Scientist: Here are the two sequences. One-letter residue names are numbered sequentially along each chain.
Target, a HAD-like domain-containing protein from an uncultured Caudovirales phage: MKLSFDFDGTLSRIDVQEYAKSLVESGHEVWIITSRYSAEAGMEKGWPWIEQQNLAVFSVAEECGILTERIIFTNGEAKINWIKSQGFAFHLDDDVDELMKISEGQDPCRPVNVDHFEWKKTCNVR
Starting binder, a nanobody: QVQLVESGGGLVQAGGSLRLSCAASGSILSNNVAGWYRQAPGKQRELVAAINDDDEINYADSVKGRFTLSRDNAKNTVYLQMNSLKPEDTAVYYCNVDYGRDYWGQGTQVTVSS

Here is the predicted structure of the unmutated complex.
Amino acid sequence: MKLSFDFDGTLSRIDVQEYAKSLVESGHEVWIITSRYSAEAGMEKGWPWIEQQNLAVFSVAEECGILTERIIFTNGEAKINWIKSQGFAFHLDDDVDELMKISEGQDPCRPVNVDHFEWKKTCNVR
Amino acid sequence: QVQLVESGGGLVQAGGSLRLSCAASGSILSNNVAGWYRQAPGKQRELVAAINDDDEINYADSVKGRFTLSRDNAKNTVYLQMNSLKPEDTAVYYCNVDYGRDYWGQGTQVTVSS
Repeated sequence: MKLSFDFDGTLSRIDVQEYAKSLVESGHEVWIITSRYSAEAGMEKGWPWIEQQNLAVFSVAEECGILTERIIFTNGEAKINWIKSQGFAFHLDDDVDELMKISEGQDPCRPVNVDHFEWKKTCNVR
Repeated sequence: QVQLVESGGGLVQAGGSLRLSCAASGSILSNNVAGWYRQAPGKQRELVAAINDDDEINYADSVKGRFTLSRDNAKNTVYLQMNSLKPEDTAVYYCNVDYGRDYWGQGTQVTVSS
């Protein structure tokens, strides 16, 4: 199954990292889709600090077993633009506006709010 | 919603000084990237200075030592102190705040006469 996770407020949490790691170990395709700027896009805007700040994203990805090529920085654009027609079964996020855009976007991807008590049950992965 | 109000532009002689201000609605400047960009006629918009949420500041090489960016979180305002102005500093100066998306002011004209 192909799944995507937000970083800030989602994979930045240890309980979410443990879940993502278990999905990778079970042979699922796990991606990070974050509204953060890439280091290259940050440099173009004159924000040299972005590379250092993004080290946390890469560190968590490594800990979870998420491949570097499966990390998408949207540079502040709506995540649905990267999810649509890409075969994602679920997108996990804490940002209600992003989740609503996915729900309204006529794509099979199911948004999952990690702030809901039983969010793992919504994510029926097997 | 977010509104950015710029002030302080104008006409000044070379070697003079101006202070630009950008006041934002709410408290969006305290935890976000804010800064100034400028665009001269027929040129691409370029960074002048930006400050991040850790108060780290980046200056364009062309303005280092002459311009000072500062932020007053109590007033939700970003300032650009421009000293030793040169004719090549002539441009429209835009305030920018990154708060979930880019917000831009309408721009303020700075003209430096020789």
Which part of the target does the binder face?

Colleague: A surface made of helix residues K45, W49, Q53, D97, E98 and K101, plus loop residues S35, Y37, G46, W47, P48, N75, G76 and D95. In the starting model, the binder's V33 (CDR1) packs against target W47 and W49, while A50 and N52 (CDR2) lie on W49. CDR2's N58 hydrogen-bonds to the backbone of G46 and packs on P48 and W49. In CDR3, D98 touches target Y37 and W47, and D102 forms a salt bridge with K45. Framework residues contribute too: binder Y37 hydrogen-bonds to W47 and the K45 backbone, and L47 packs on G46.

Scientist: How far can we trust what follows?

Colleague: The structures are models, and each verdict on binding is computed from how a structure predictor judged the interface; nothing here was measured.

Scientist: The first variant combines L29→Y in CDR1, D53→E in CDR2 and G100→R in CDR3. What happens?

Colleague: It comes out ahead in the prediction and becomes the baseline. Position 29 has no steady contact before or after. D53 only grazes target Q53, whereas E53 hydrogen-bonds to it. G100 makes little contact with G76; R100 forms salt bridges with D94 and D95, and its backbone hydrogen-bonds to S35. The new positive charge beside two acids probably helps, though the edits aren't separated.

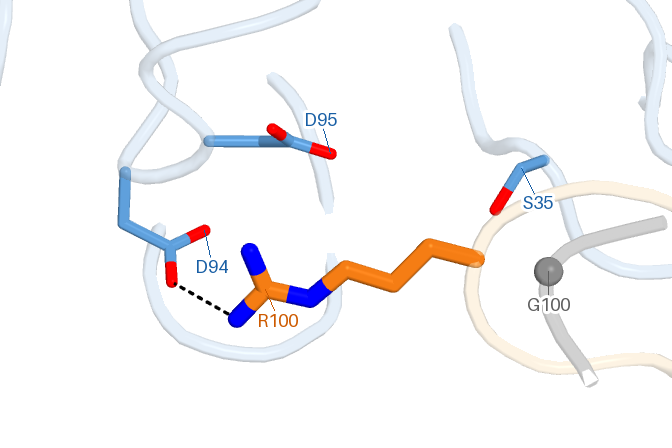
G100→R beside target S35, D94 and D95, with the old side chain gray, the new one orange and the target residues blue. Throughout, dashed lines are the polar contacts of just the one model drawn; some don't hold up in repeat predictions, and the text doesn't count them.

Scientist: Next, V33→P in CDR1, N58→H in CDR2 and R100→N in CDR3, together.

Colleague: This variant is predicted to bind much more weakly, so the baseline stays. The model no longer settles on a reliable placement, so the new contacts can't be read. At stake are V33's packing on W47, N58's bond to the G46 backbone and R100's salt bridges. Rigid proline may disturb CDR1, but no single edit can be blamed.

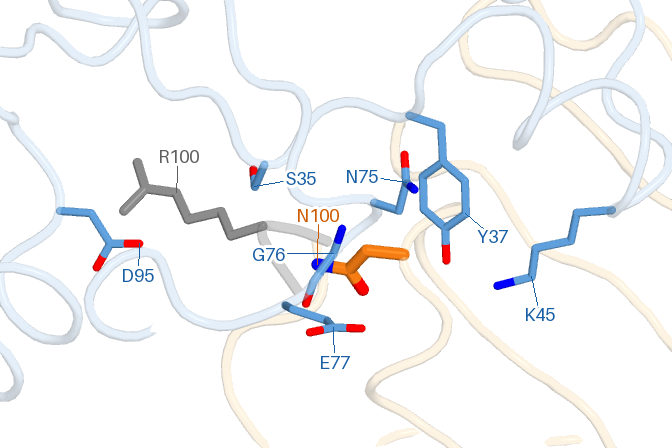
R100→N laid onto the earlier design's pose, near target S35, Y37, K45, N75, G76, E77 and D95.

Scientist: What about two CDR3 edits, N96→D and R100→H?

Colleague: The predicted effect is negative, and neither edit is kept. D96 turns N96's hydrogen bond with K45 into a salt bridge, which looks favorable on its own. H100, however, only brushes S35 and G76, without R100's salt bridges to D94 and D95. That lost charge pairing is the likelier cause.

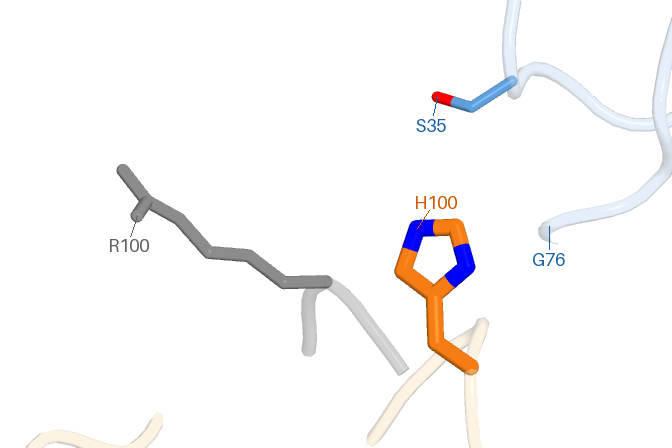
R100→H near target S35 and G76, with the old binder laid onto the new pose.

Scientist: Then E56→Y in CDR2, with R101→N and D102→E in CDR3?

Colleague: Predicted binding is essentially unchanged, so the baseline stands. Y56 still packs on W49, as E56 does. N101 gives up R101's salt bridge with D97, but also removes a positive charge near K101. E102 keeps the salt bridge with K45 but not D102's hydrogen bond to target Y37. Preserving the acid at 102 may help explain the small net effect.

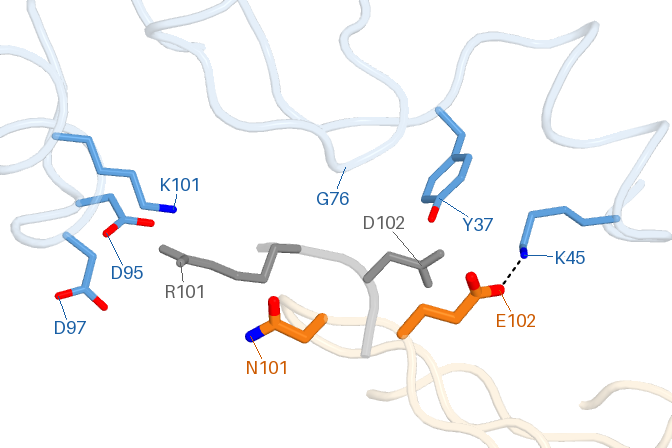
R101→N and D102→E near target Y37, K45, G76, D95, D97 and K101.

Scientist: Now S30→G and V33→T in CDR1, with Y99→D in CDR3.

Colleague: The modelled interaction gets stronger, and all three edits enter the baseline. The contacts don't really say why: positions 30 and 99 touch nothing steadily before or after, and T33 packs on W47 just as V33 does. Elsewhere, R101 gains packing on D97. The credit stays shared.

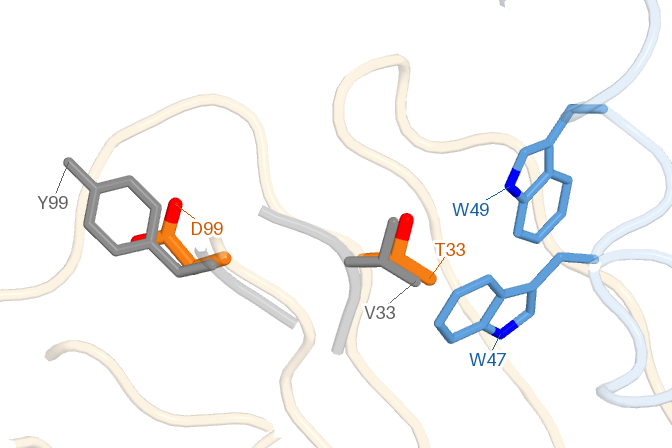
V33→T and Y99→D, with target W47 and W49.

Scientist: Does CDR2 accept A50→F with I57→V?

Colleague: No, the variant is predicted to impair binding severely, and the baseline is unchanged. A50 packs on W49 and I57 merely grazes it; afterwards the model has no dependable pose to compare. Valine is a modest trim from isoleucine, while phenylalanine is far bulkier than alanine, so crowding at 50 is the more plausible problem.

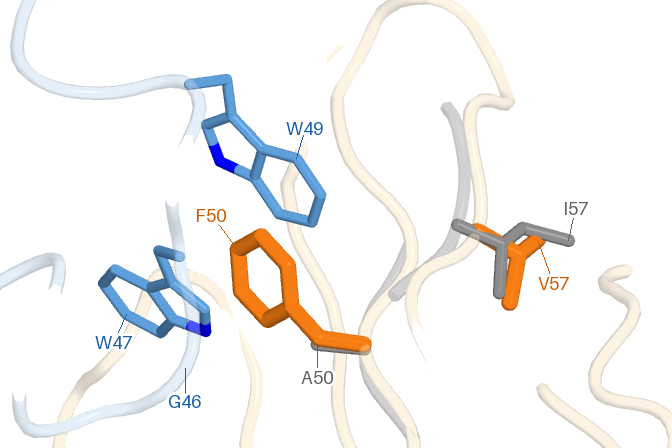
A50→F and I57→V laid onto the earlier design's pose, near target G46, W47 and W49.

Scientist: And three CDR3 edits at once: R100→Y, R101→Y and D102→S?

Colleague: That variant comes out behind in the prediction and is dropped. Y100 hydrogen-bonds to and packs on D95, but R100's salt bridges with D94 and D95 are gone. Y101 scarcely meets D97, where R101 has a salt bridge, and S102 loses the one with K45. Uncharged side chains probably replace these charge pairs poorly.

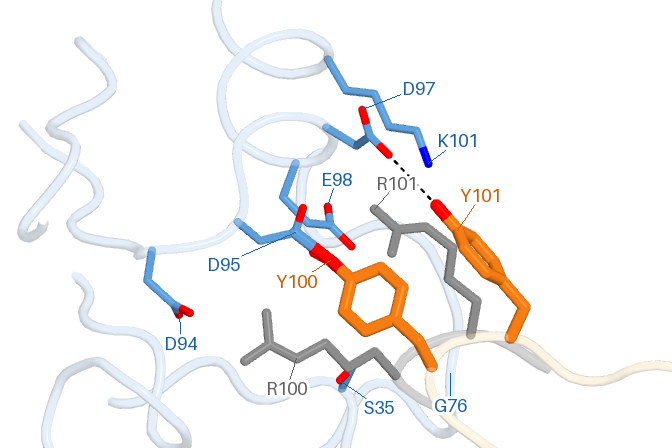
R100→Y and R101→Y near target S35, G76, D94, D95, D97, E98 and K101.

Scientist: Suppose CDR1 takes Y29→L and G30→S, while CDR3 takes R100→G.

Colleague: It is predicted to bind more weakly, leaving the baseline in place. Y29 only skims D95 and L29 has no steady contact; position 30 has none either way. G100 barely reaches G76, so the salt bridges with D94 and D95 and the backbone bond to S35 disappear. Losing arginine's charge is the likeliest reason, though the edits came together.

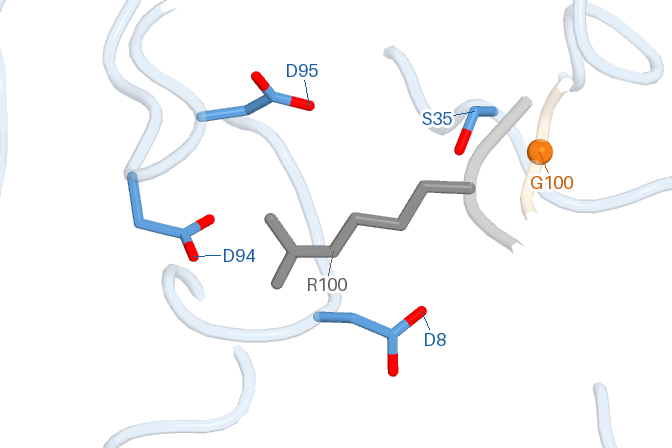
R100→G near target D8, S35, D94 and D95.

Scientist: How do A50→I and N58→D in CDR2 fare with D98→I in CDR3?

Colleague: Predicted binding falls sharply, and the baseline holds. The binder's placement becomes too uncertain to interpret. Before the edits, A50 packs on W49, N58 bonds to the G46 backbone and D98 packs on W47. Isoleucine's extra bulk at 50 may be one difficulty, but the three edits can't be untangled.

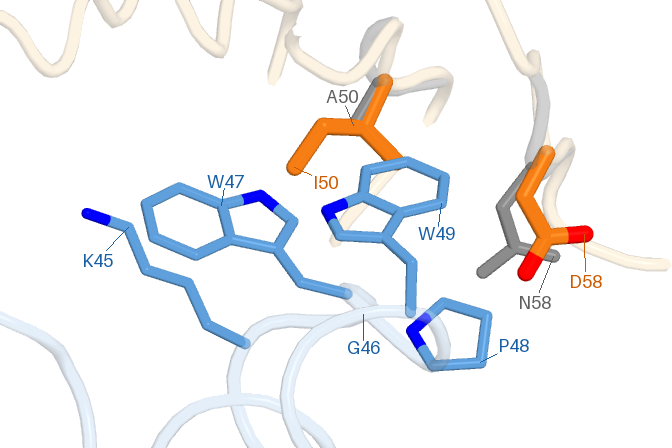
A50→I and N58→D laid onto the earlier design's pose, near target K45, G46, W47, P48 and W49.

Scientist: What if N31→I in CDR1 joins D98→F in CDR3?

Colleague: The predicted effect is positive, so both edits carry forward. Position 31 has no steady contact before or after. D98 packs only on W47, while F98 packs on W47, target Y37 and G76. An aromatic ring probably suits these aromatic neighbors better than a charged side chain.

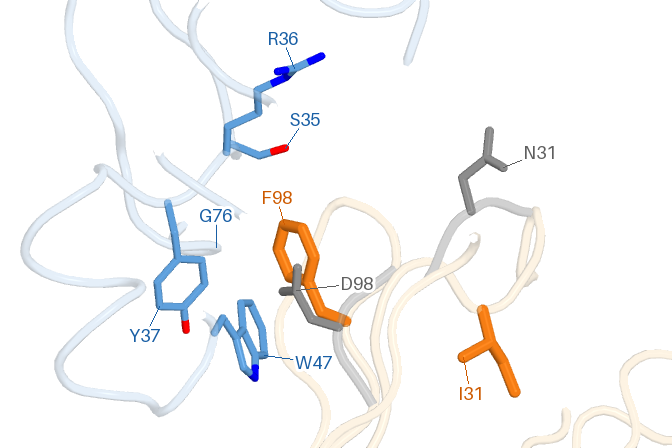
N31→I and D98→F near target S35, R36, Y37, W47 and G76.

Scientist: Consider Y29→L in CDR1, I51→V in CDR2 and R100→D in CDR3.

Colleague: The prediction shows no meaningful change, and the baseline remains. L29 loses faint contact with D95 and V96, while V51 grazes W49 much as I51 does. D100 keeps the backbone bond to S35 and adds a side-chain bond to it, but sits near D95, also negative. That gain and that repulsion may roughly cancel.

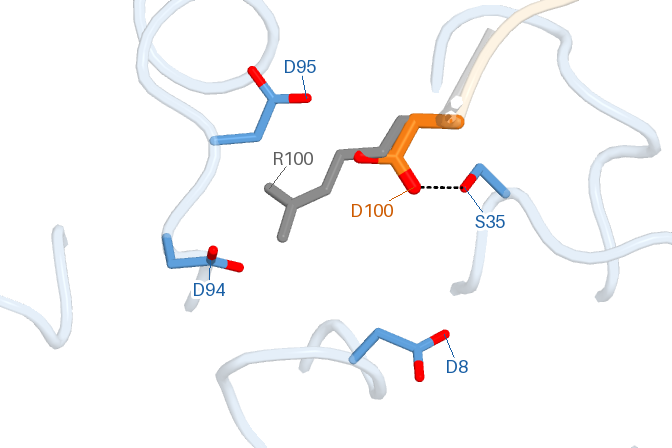
R100→D near target D8, S35, D94 and D95.

Scientist: Now N52→L in CDR2, with R101→K and D102→R in CDR3.

Colleague: The modelled interaction gets much weaker, and the baseline stays put. No trustworthy pose remains. The baseline has N52 on W49, R101 in salt bridges with D95 and E98, and D102 in one with K45. Lysine keeps the positive charge at 101, but arginine at 102 would put like charge near K45, a plausible source of trouble.

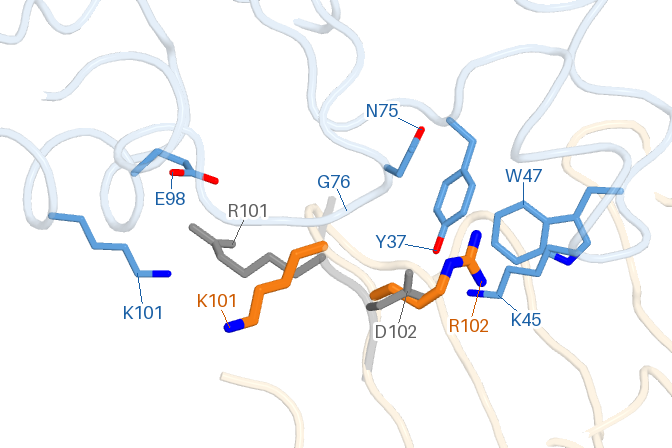
R101→K and D102→R laid onto the earlier design's pose, near target Y37, K45, W47, N75, G76, E98 and K101.

Scientist: Another mix: N58→Y in CDR2, R101→W and D102→G in CDR3?

Colleague: It falls far behind in the prediction and isn't carried forward. Again the model can't place the binder reliably. N58's bond to the G46 backbone, R101's salt bridges with D95 and E98, and D102's with K45 are all put at risk. Removing both CDR3 charges may be costly, but Y58 isn't tested alone.

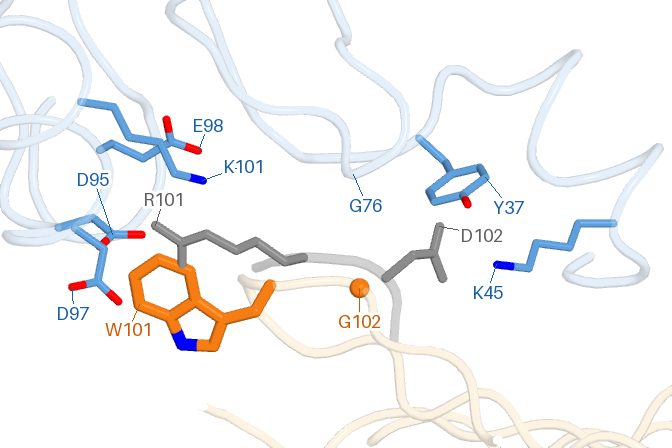
R101→W and D102→G laid onto the earlier design's pose, near target Y37, K45, G76, D95, D97, E98 and K101.

Scientist: Would T33→W in CDR1 work with N52→L and N58→V in CDR2?

Colleague: This one is predicted to impair binding badly, so the baseline survives. W33 packs on W47, W49, I50 and Q53, more than T33's W47 alone, and L52 still packs on W49. But V58 only grazes W49 and loses N58's bond to the G46 backbone. The whole pose shifts, perhaps because tryptophan is so bulky.

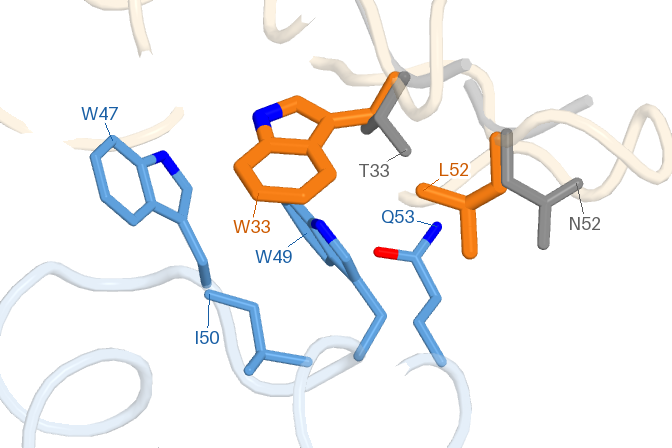
T33→W and N52→L near target W47, W49, I50 and Q53, with the old binder laid onto the new pose.

Scientist: And N58→R in CDR2, with N96→V and F98→L in CDR3?

Colleague: Predicted binding is much weaker; none of these edits is retained. R58 still packs on P48 and W49 but loses the bond to the G46 backbone. V96 packs on W47 instead of hydrogen-bonding to K45. L98 keeps target Y37 and W47, trading G76 for I50. Nonpolar valine can't replace asparagine's polar link to K45, which may contribute.

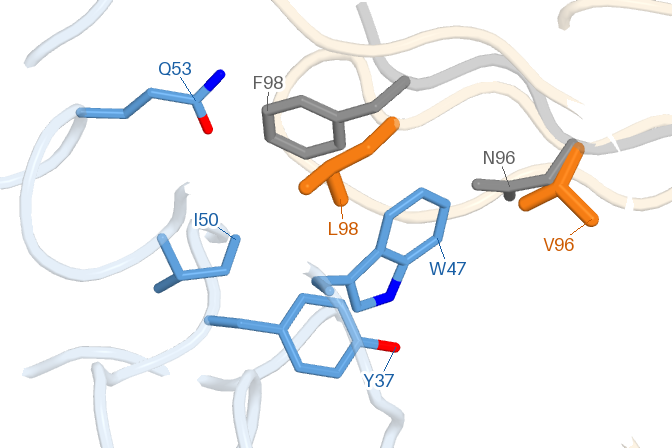
N96→V and F98→L near target Y37, W47, I50 and Q53, with the old binder laid onto the new pose.

Scientist: Finally, Y29→L and T33→V in CDR1, with N58→H in CDR2.

Colleague: It is predicted to bind more tightly and becomes the baseline. L29 gives up only faint contact. V33 packs on W49 as well as W47. H58 loses the side-chain bond to the G46 backbone but packs on G46, P48 and W49. Histidine's aromatic ring may compensate through packing, though the edits aren't isolated.

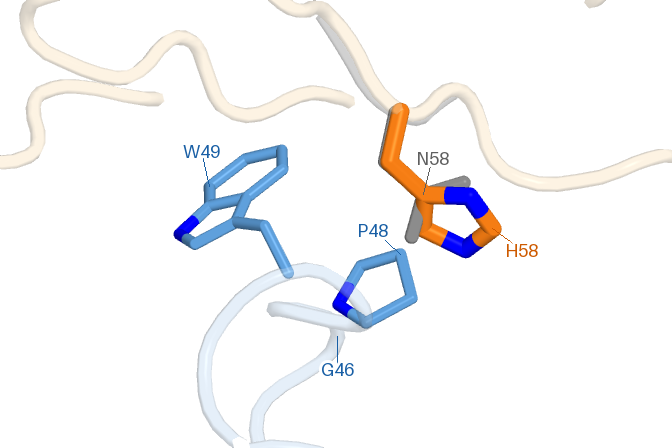
N58→H near target G46, P48 and W49.

Scientist: So which design is best overall?

Colleague: This last one, with a large predicted improvement over the start.
Final binder: QVQLVESGGGLVQAGGSLRLSCAASGSILGINVAGWYRQAPGKQRELVAAINEDDEIHYADSVKGRFTLSRDNAKNTVYLQMNSLKPEDTAVYYCNVFDRRDYWGQGTQVTVSS

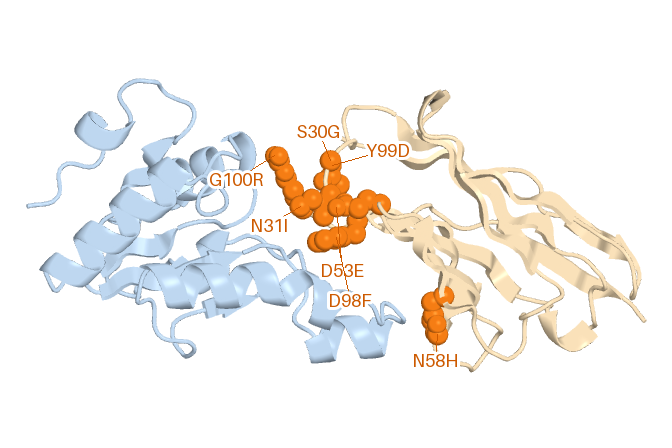
The whole final complex, with the target pale blue, the binder pale orange and the side chains that differ from the start shown as orange spheres.

Scientist: What does this target want from a binder?

Colleague: The predictions favor a compact, partly aromatic surface over W47 and W49, flanked by matched charges. At 33, small valine or threonine fits; proline and tryptophan appear only in failing combinations. Keep alanine at 50 and asparagine at 52, since the larger replacements tried there all accompany steep predicted losses. At 58, histidine or asparagine can work, but histidine also appears in one failing mix, so context matters.

In CDR3, phenylalanine at 98 is favored beside target Y37 and W47; isoleucine and leucine fare badly, though always in company. Asparagine at 96 suits K45. Arginine at 100 suits the acidic patch around D95, although aspartate is tolerated in one mix. Arginine at 101 also faces acids, but asparagine there costs little in one combination. At 102, keep an acid opposite K45: aspartate or glutamate, not a positive or neutral side chain. Above all, avoid bulk against W49 and mismatched charge near K45; because the edits came in groups, these remain leanings rather than proven rules.